A phenylalanine on one helix of the target, a bacterial nucleotidyltransferase domain-containing protein, sits among several side chains of the starting binder, a nanobody. The site extends from there across strands bearing aspartates to a loop carrying an arginine. All structures and effects here come from computation, and none from experiment.

Target sequence: MPTALEMKPEEWRKFKPGRKVATRAAQSKYLKKRRAKGLELAKKASLLLRQRYGAKRVVLFGSLARTKTFSSWSDIDLAAWGIAPDKFFSAVAAVTGLSPDFRIDLVEPDTCREAMKDSIQKHGIEI

Starting binder: QVQLQESGGGLVQAGGSLRLSCAASGNTDRINIMGWYRQAPGKEREFVAAIFWSGVAAYADSVKGRFTISRDNAKNTVYLQMNSLKPEDTAVYYCASNSLYYWGQGTQVTVSS

This is the structural model for those sequences.
Amino acid sequence: MPTALEMKPEEWRKFKPGRKVATRAAQSKYLKKRRAKGLELAKKASLLLRQRYGAKRVVLFGSLARTKTFSSWSDIDLAAWGIAPDKFFSAVAAVTGLSPDFRIDLVEPDTCREAMKDSIQKHGIEI
Amino acid sequence: QVQLQESGGGLVQAGGSLRLSCAASGNTDRINIMGWYRQAPGKEREFVAAIFWSGVAAYADSVKGRFTISRDNAKNTVYLQMNSLKPEDTAVYYCASNSLYYWGQGTQVTVSS
């Protein structure tokens, strides 16, 4: 028996009591809610990183930072400056544990791939 | 999705050496940091070593000077060279990346006295 976690976004689009056709409005409403939840979780992760791991600056990037690329499967991509290298994997573990509903990728911007540095610079949002 | 496959474990006497490998496959363009955790029987998983894309490395105090982490970015593979092994290094070793959503079967390291 499928759970809500096993249903695909398009299956939710079809479930609309009182209407005969699943609508783009239902899918858009779902993604808007999901994006809002992702932003709230990103802010919670930023606070955790600053308070417990010494992060001095946290930037949201990737698809959550860009409205037209966000989907129901999008990760939360965070860049953090100031975390000591020997604490960084602990920080990864801490943010990974914040929610089962989103994957959170944590990146140290000074030591990451150039493509990732570029994305953070071009599309990053201070949080 | 990213898949991480550990290898290289085995049985070794104290003072010996082993080299672990972790190959990443799948959507690897998102990989930045890679590293190792270990879990001994009855204990929680603990950090061992990590390496950033740039080659900057970090180690748990208990393994500094004995273990060396390295990576081959072209192969999306990290290596853990474990020297001067001690019985307390006995554990299942798990590879990890930017997020900790998958834990494979790990690779067993057993150090006999």
């Amino acid at each position: 028996m499928p759970t809500a976690l096993e249903m695909k976004p398009e299956e939710w689009r079809k479930f609309k009591p009182g209407r005969k056709v699943a609508t783009r409005a239902a899918q858009s409403k779902y993604l808007k809610k999901r994006r809002a939840k992702g932003l709230e979780l990103a802010k919670k992760a930023s606070l955790l990183l600053r308070q417990r791991y010494g992060a001095k600056r946290v930037v949201l990037f990737g698809s959550l930072a860009r409205t037209k690329t966000f989907s129901s499967w999008s990760d939360i991509d965070l860049a953090a400056w100031g975390i000591a290298p020997d604490k960084f994997f602990s920080a990864v573990a801490a943010v990974t544990g914040l929610s089962p509903d989103f994957r959170i990728d944590l990146v140290e911007p000074d030591t990451c791939r150039e493509a990732m540095k570029d994305s953070i610079q071009k599309h990053g949002i201070e949080i | 999705q990213v898949q991480l496959q550990e290898s290289g474990g085995g049985l070794v006497q104290a003072g010996g050496s082993l080299r672990l490998s972790c190959a990443a496959s799948g959507n690897t363009d998102r990989i930045n940091i890679m590293g190792w955790y270990r879990q001994a029987p009855g204990k929680e998983r603990e950090f061992v070593a990590a390496i950033f894309w740039s080659g900057v490395a970090a180690y748990a105090d208990s393994v500094k000077g004995r273990f060396t982490i390295s990576r081959d970015n072209a192969k999306n593979t990290v290596y853990l060279q474990m020297n001067s092994l001690k019985p307390e290094d006995t554990a299942v070793y798990y590879c990890a990346s930017n997020s900790l959503y998958y834990w494979g079967q790990g690779t067993q390291v057993t150090v006999s006295s």

Numbering is sequential along each chain and follows no antibody scheme. The phenylalanine is target F89, touched by binder I33, Y37, F47, A50 and A96. The starting binder is the first running best.

## Trial 1: F52M

If the binder is given F52M, it will likely bind the target worse. F52, in CDR2, lies against target P85, F88, E108 and T111. Methionine keeps only F88 and E108, and the backbone hydrogen bond from binder S54 to target T111 also goes. A flexible chain probably cannot cover this patch as the flat ring does.

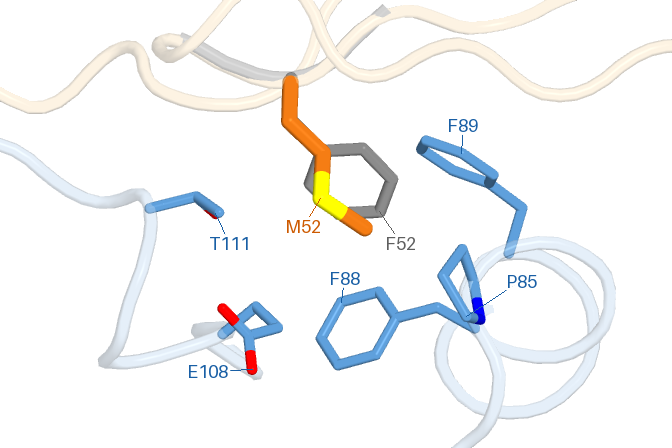
F52M beside target P85, F88, E108 and T111, with the old binder laid onto the new pose, the old side chain gray, the new one orange and target residues blue. Here and below, any dashes link polar atoms that lie close in one sampled model; a bond that most other predictions lack is treated as absent in the text.

## Trial 2: R30Y, F52L, W53L, Y101R

The R30Y, F52L, W53L, Y101R variant loses much of its predicted affinity. In CDR1, Y30 trades salt bridges to target D75, D77 and D105 for contact with M116. L52 finds no lasting partner, while L53 still meets target C112 and R113. In CDR3, R101 pairs with target D75 and D105 but sits near the positive R103. The binder shifts, and no single change can be blamed.

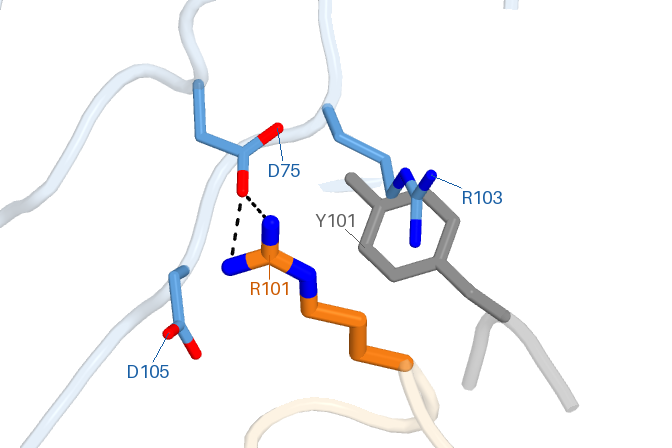
Y101R near target D75, R103 and D105, with the old binder laid onto the new pose.

## Trial 3: R30K

R30K: little change in predicted binding. Lysine keeps the salt bridges to target D75 and D77 and gives up the one to D105. Either positive side chain seems to serve beside these aspartates. The running best keeps arginine.

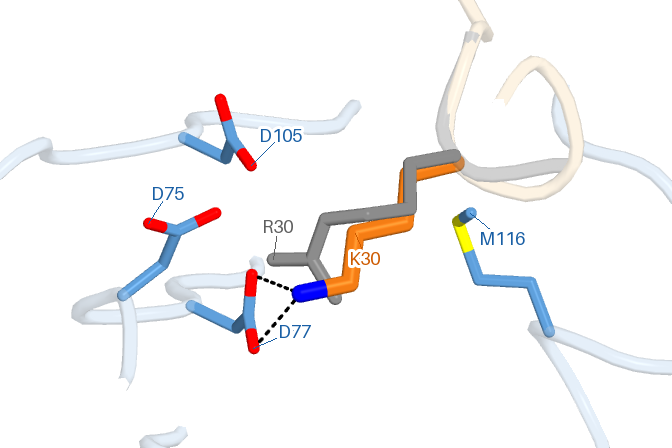
R30K near target D75, D77 and D105, with the old binder laid onto the new pose.

## Trial 4: R30T, F52L

Provided R30T and F52L are present, the binder's hold on the target is expected to loosen. The short, neutral T30 forms no salt bridges and only grazes target M116. L52 touches target F88 and F89 but misses P85, E108 and T111, and the binder settles differently. Losing the charge, the ring or both could account for the result.

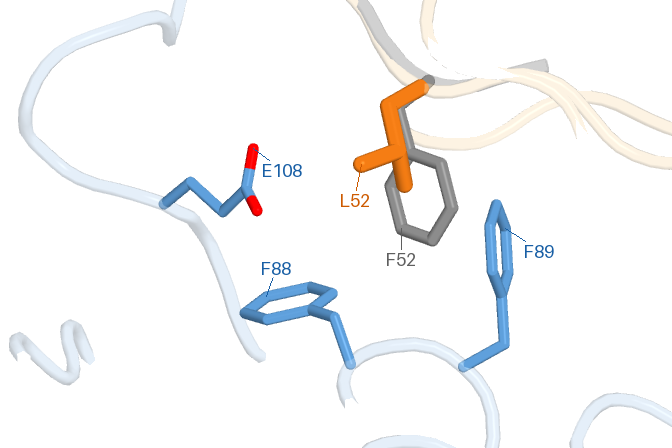
F52L near target F88, F89 and E108, with the old binder laid onto the new pose.

## Trial 5: N98R

If we introduce N98R, what we expect to see is looser binding. N98, in CDR3, only brushes the target. Arginine forms salt bridges with target D75 and D105, but it approaches the like charge of R103, and binder R30 loses its bridge to D75. Repulsion, perhaps with competition for the same aspartates, may outweigh the new pairs.

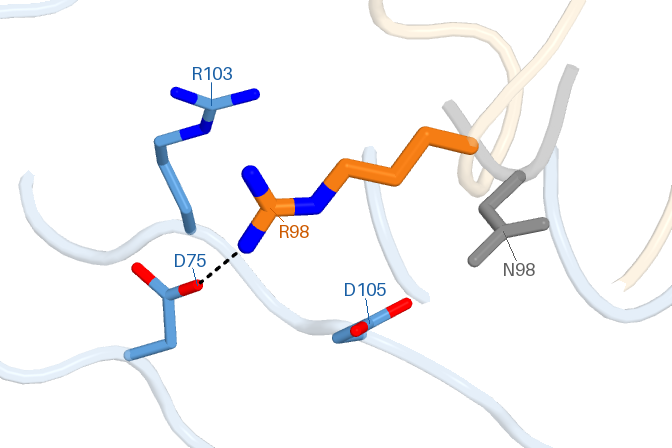
N98R near target D75, R103 and D105, with the old binder laid onto the new pose.

## Trial 6: N32H, I33N, S54N, A58V

With N32H, I33N, S54N and A58V, the binder's predicted affinity rises. In CDR1, N32 rests on target V107 and C112, whereas H32 hydrogen-bonds to D105 and lies against V107 and M116. N33 keeps target F89 but releases F88. In CDR2, N54 preserves the backbone bond to target T111, and V58 stays on P85 and D86.

Histidine offers both a polar nitrogen and a flat face, which may suit this mixed surface, though its contribution is not isolated. All four changes enter the running best.

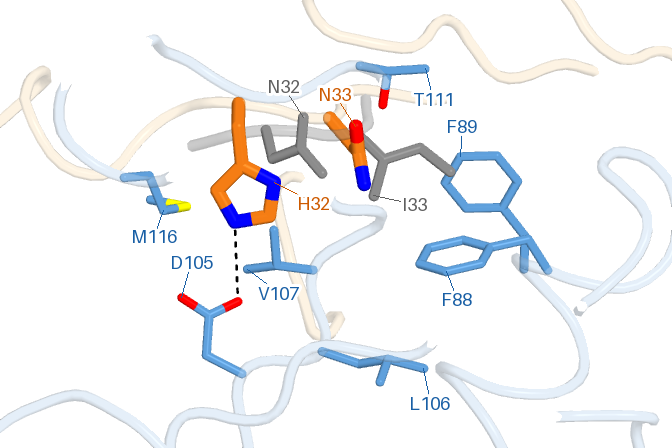
N32H and I33N with target F88, F89, D105, V107 and M116.

## Trial 7: D29E, N98Q, S99A, Y101L

Given D29E, N98Q, S99A and Y101L, the binder will likely bind far worse. S99 hydrogen-bonds to target T96, I104, D105 and L106, while alanine makes no stable contact. L101 keeps target T96 but loses R103 and the bond to the I104 backbone. E29 loses a backbone bond to target R113, and Q98 touches as lightly as asparagine. The loosening of CDR3 from the target strand is a plausible cause.

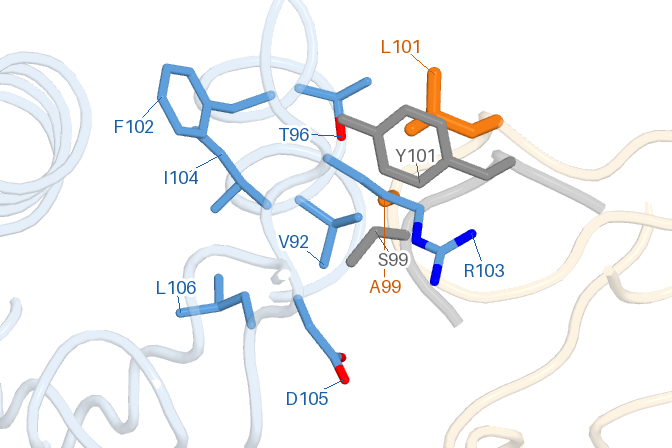
Y101L and S99A with target T96, R103, I104, D105 and L106.

## Trial 8: F52I

The F52I variant suffers a large loss of predicted affinity. In the running best, F52 spans target P85, F88, F89, E108 and T111. With isoleucine, no reliable binding arrangement emerges, so there are no new contacts to read. Hydrophobicity alone appears insufficient here, and a branched chain may fit poorly where the ring lies.

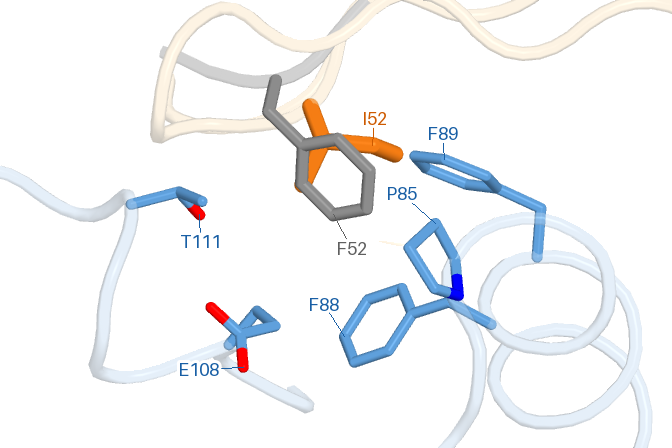
F52I near target P85, F88, F89, E108 and T111, with the variant laid onto the earlier design's pose.

## Trial 9: W53F, Y101W

W53F with Y101W: about the same predicted binding. The smaller F53 still covers target C112 and R113. W101 keeps target T96 and R103 and exchanges the I104 backbone bond for contact with F102. Both positions seem to tolerate a different ring, although opposing effects could cancel. Neither change is kept.

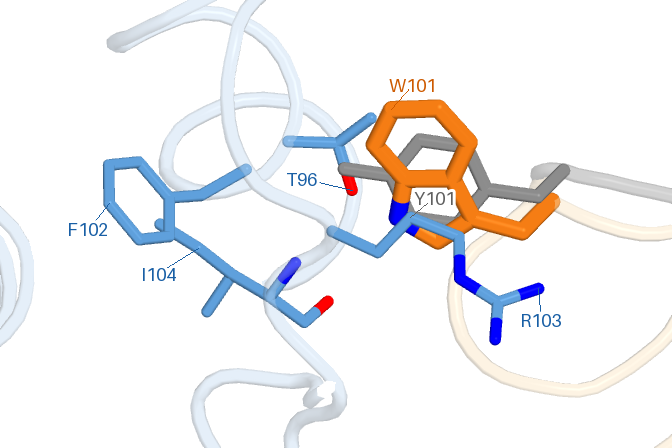
Y101W with target T96, F102, R103 and I104.

## Trial 10: D29E, W53Y

Provided D29E and W53Y are present, the modelled grip stays much the same. E29 retains the bond to target R113, which uses the binder's backbone and so need not depend on side-chain length. Y53 lies on target C112 and R113 and adds a hydrogen bond to R113, without evident benefit. The running best stands.

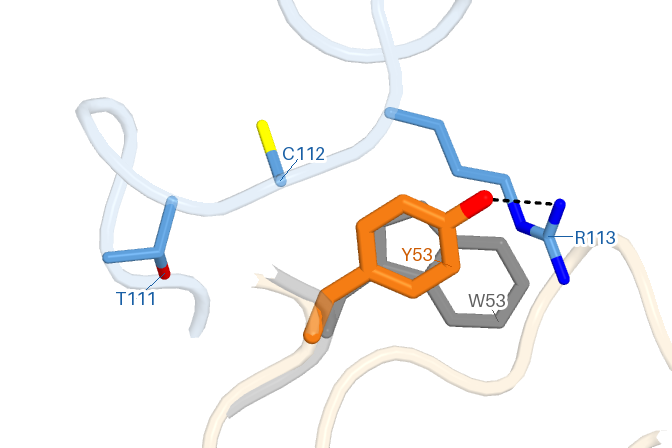
W53Y with target T111, C112 and R113.

## Trial 11: R30N, I31A, F52W, N98G

If we introduce R30N, I31A, F52W and N98G, the prediction is much looser binding. The complex cannot be modelled with confidence. N30 lacks the charge that pairs with the target's aspartates, A31 and G98 strip away side-chain atoms, and W52 puts a larger ring where phenylalanine touches five target residues. Any of these could contribute.

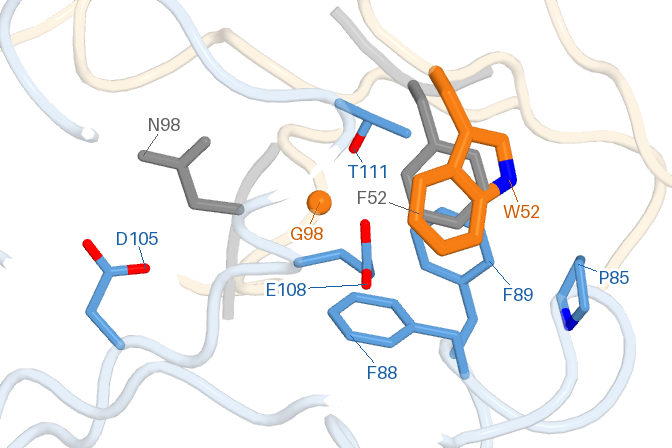
F52W and N98G with target P85, F88, F89, D105, E108 and T111.

## Trial 12: I31L

With I31L, the computed affinity for the target rises. Both residues make the same backbone hydrogen bond to target R113, and binder R30 even loses its salt bridge to D75. The contacts do not explain the gain. Leucine branches farther from the backbone and might let CDR1 sit more comfortably. I31L joins the running best.

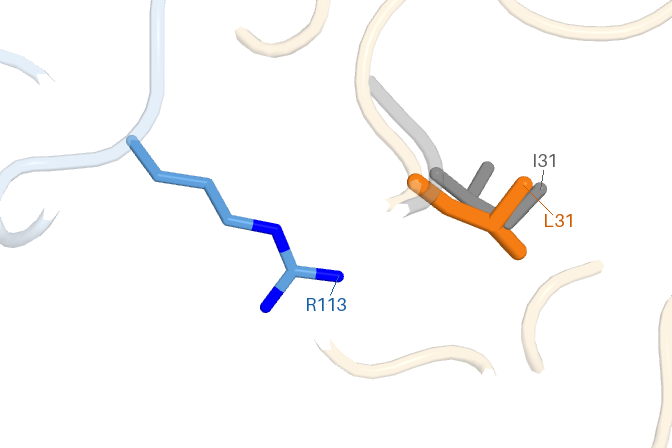
I31L beside target R113.

## Trial 13: L31E, Y101F

If the binder is given L31E and Y101F, it will likely bind much worse. E31 loses the backbone bond to target R113 and hardly reaches it, despite their opposite charges. F101, lacking the hydroxyl, keeps target R103 but loses T96 and the I104 backbone bond. The binder moves, and its H32 and S99 both lose hydrogen bonds to target D105. The two changes cannot be separated.

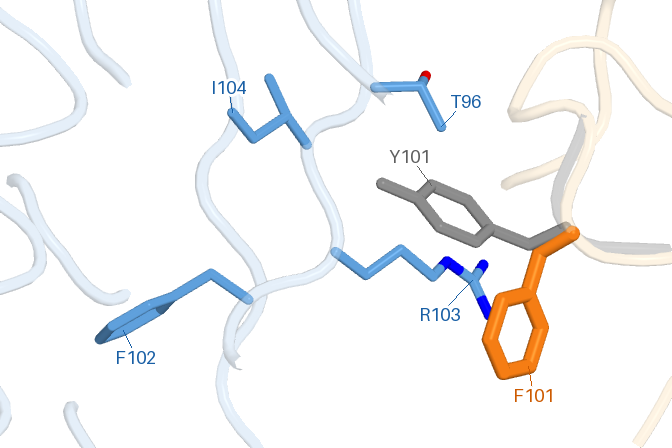
Y101F with target T96, F102, R103 and I104.

## Trial 14: N33T, Y101L

The N33T, Y101L variant roughly keeps its predicted affinity. T33 touches target F89 as asparagine does. L101 gives up target T96 and the I104 bond and rests on R103 and D105. Binder S99 trades two hydrogen bonds for close packing. Neither change is kept.

Y101L and D29E have now each appeared in a variant that holds steady. This points toward S99A, N98Q or the combination as the trouble in trial 7.

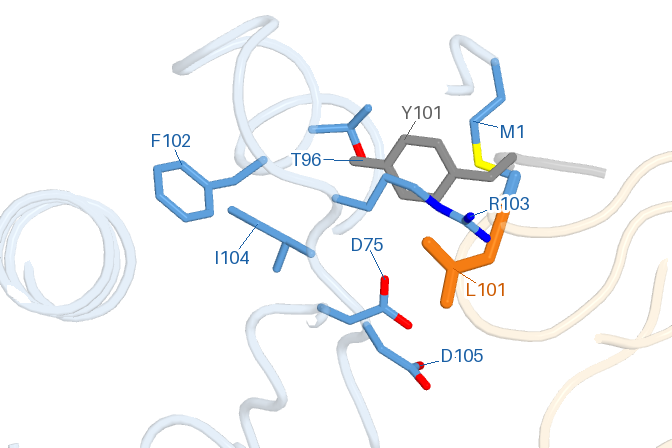
Y101L with target T96, R103, I104 and D105.

## Trial 15: V56I, S99N

V56I with S99N: a better binder, by prediction. In CDR2, V56 has no lasting contact, and isoleucine just reaches target T111. N99 keeps the backbone bond to target T96 and lies against D105, giving up serine's other hydrogen bonds.

Meanwhile, binder N98 gains a bond to the target L106 backbone, binder H32 reaches target R113, and binder Y101 releases target T96 and I104. A resettling of the loops may explain the gain, but neither change is tested alone. Both enter the running best.

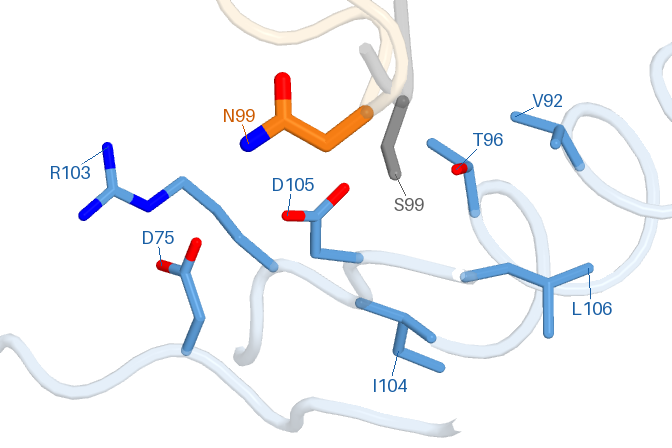
S99N with target T96, I104, D105 and L106.

## Trial 16: I56F

Provided I56F is present, the binder's hold is predicted to loosen. The ring lies on target P85 instead of brushing T111. Binder Y101 regains target T96 and I104, but binder H32 loses target R113. The extra bulk may nudge the binder out of place, though the contacts give no clear cause.

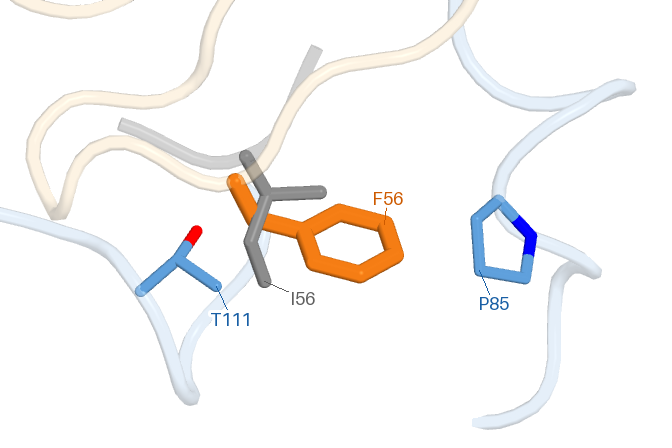
I56F with target P85 and T111.

## The resulting binder

The overall best is the design from trial 15, carrying I31L, N32H, I33N, S54N, V56I, A58V and S99N. It is predicted to bind far better than the start, and its interface is modelled with confidence.

Final binder: QVQLQESGGGLVQAGGSLRLSCAASGNTDRLHNMGWYRQAPGKEREFVAAIFWNGIAVYADSVKGRFTISRDNAKNTVYLQMNSLKPEDTAVYYCASNNLYYWGQGTQVTVSS

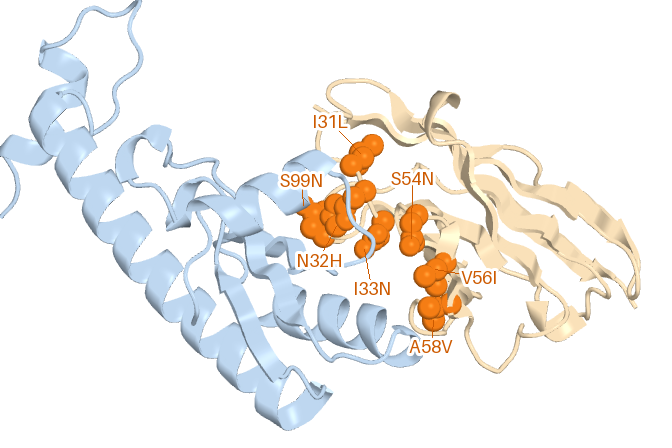
The whole final complex, with the target pale blue, the binder pale orange and the side chains that differ from the start as orange spheres.

## What this target wants

The predictions favor phenylalanine at binder position 52, spread across target P85, F88, F89, E108 and T111. Every variant replacing it fares worse, including two that change nothing else. Binder N33, F47, A50 and V58 complete the cover over target F89.

Along the target's acidic strands, they favor arginine or lysine at binder position 30, reaching D77, and the neutral, polar H32, N98 and N99 around D105, although those three are not shown to help individually. At the target's loop, they favor binder L31 with its backbone bonded to R113, an aromatic ring at position 53 over C112 and R113, and the backbone bond from position 54 to T111. Binder L100 covers target V92 and A93, while position 101, against target R103, accepts tyrosine, tryptophan or leucine in the combinations tried.

The predictions argue against arginine at binder position 98, close to target R103, and against phenylalanine at 56. They also cast doubt on a neutral residue at 30, glutamate at 31 and alanine at 99, each seen only alongside other changes.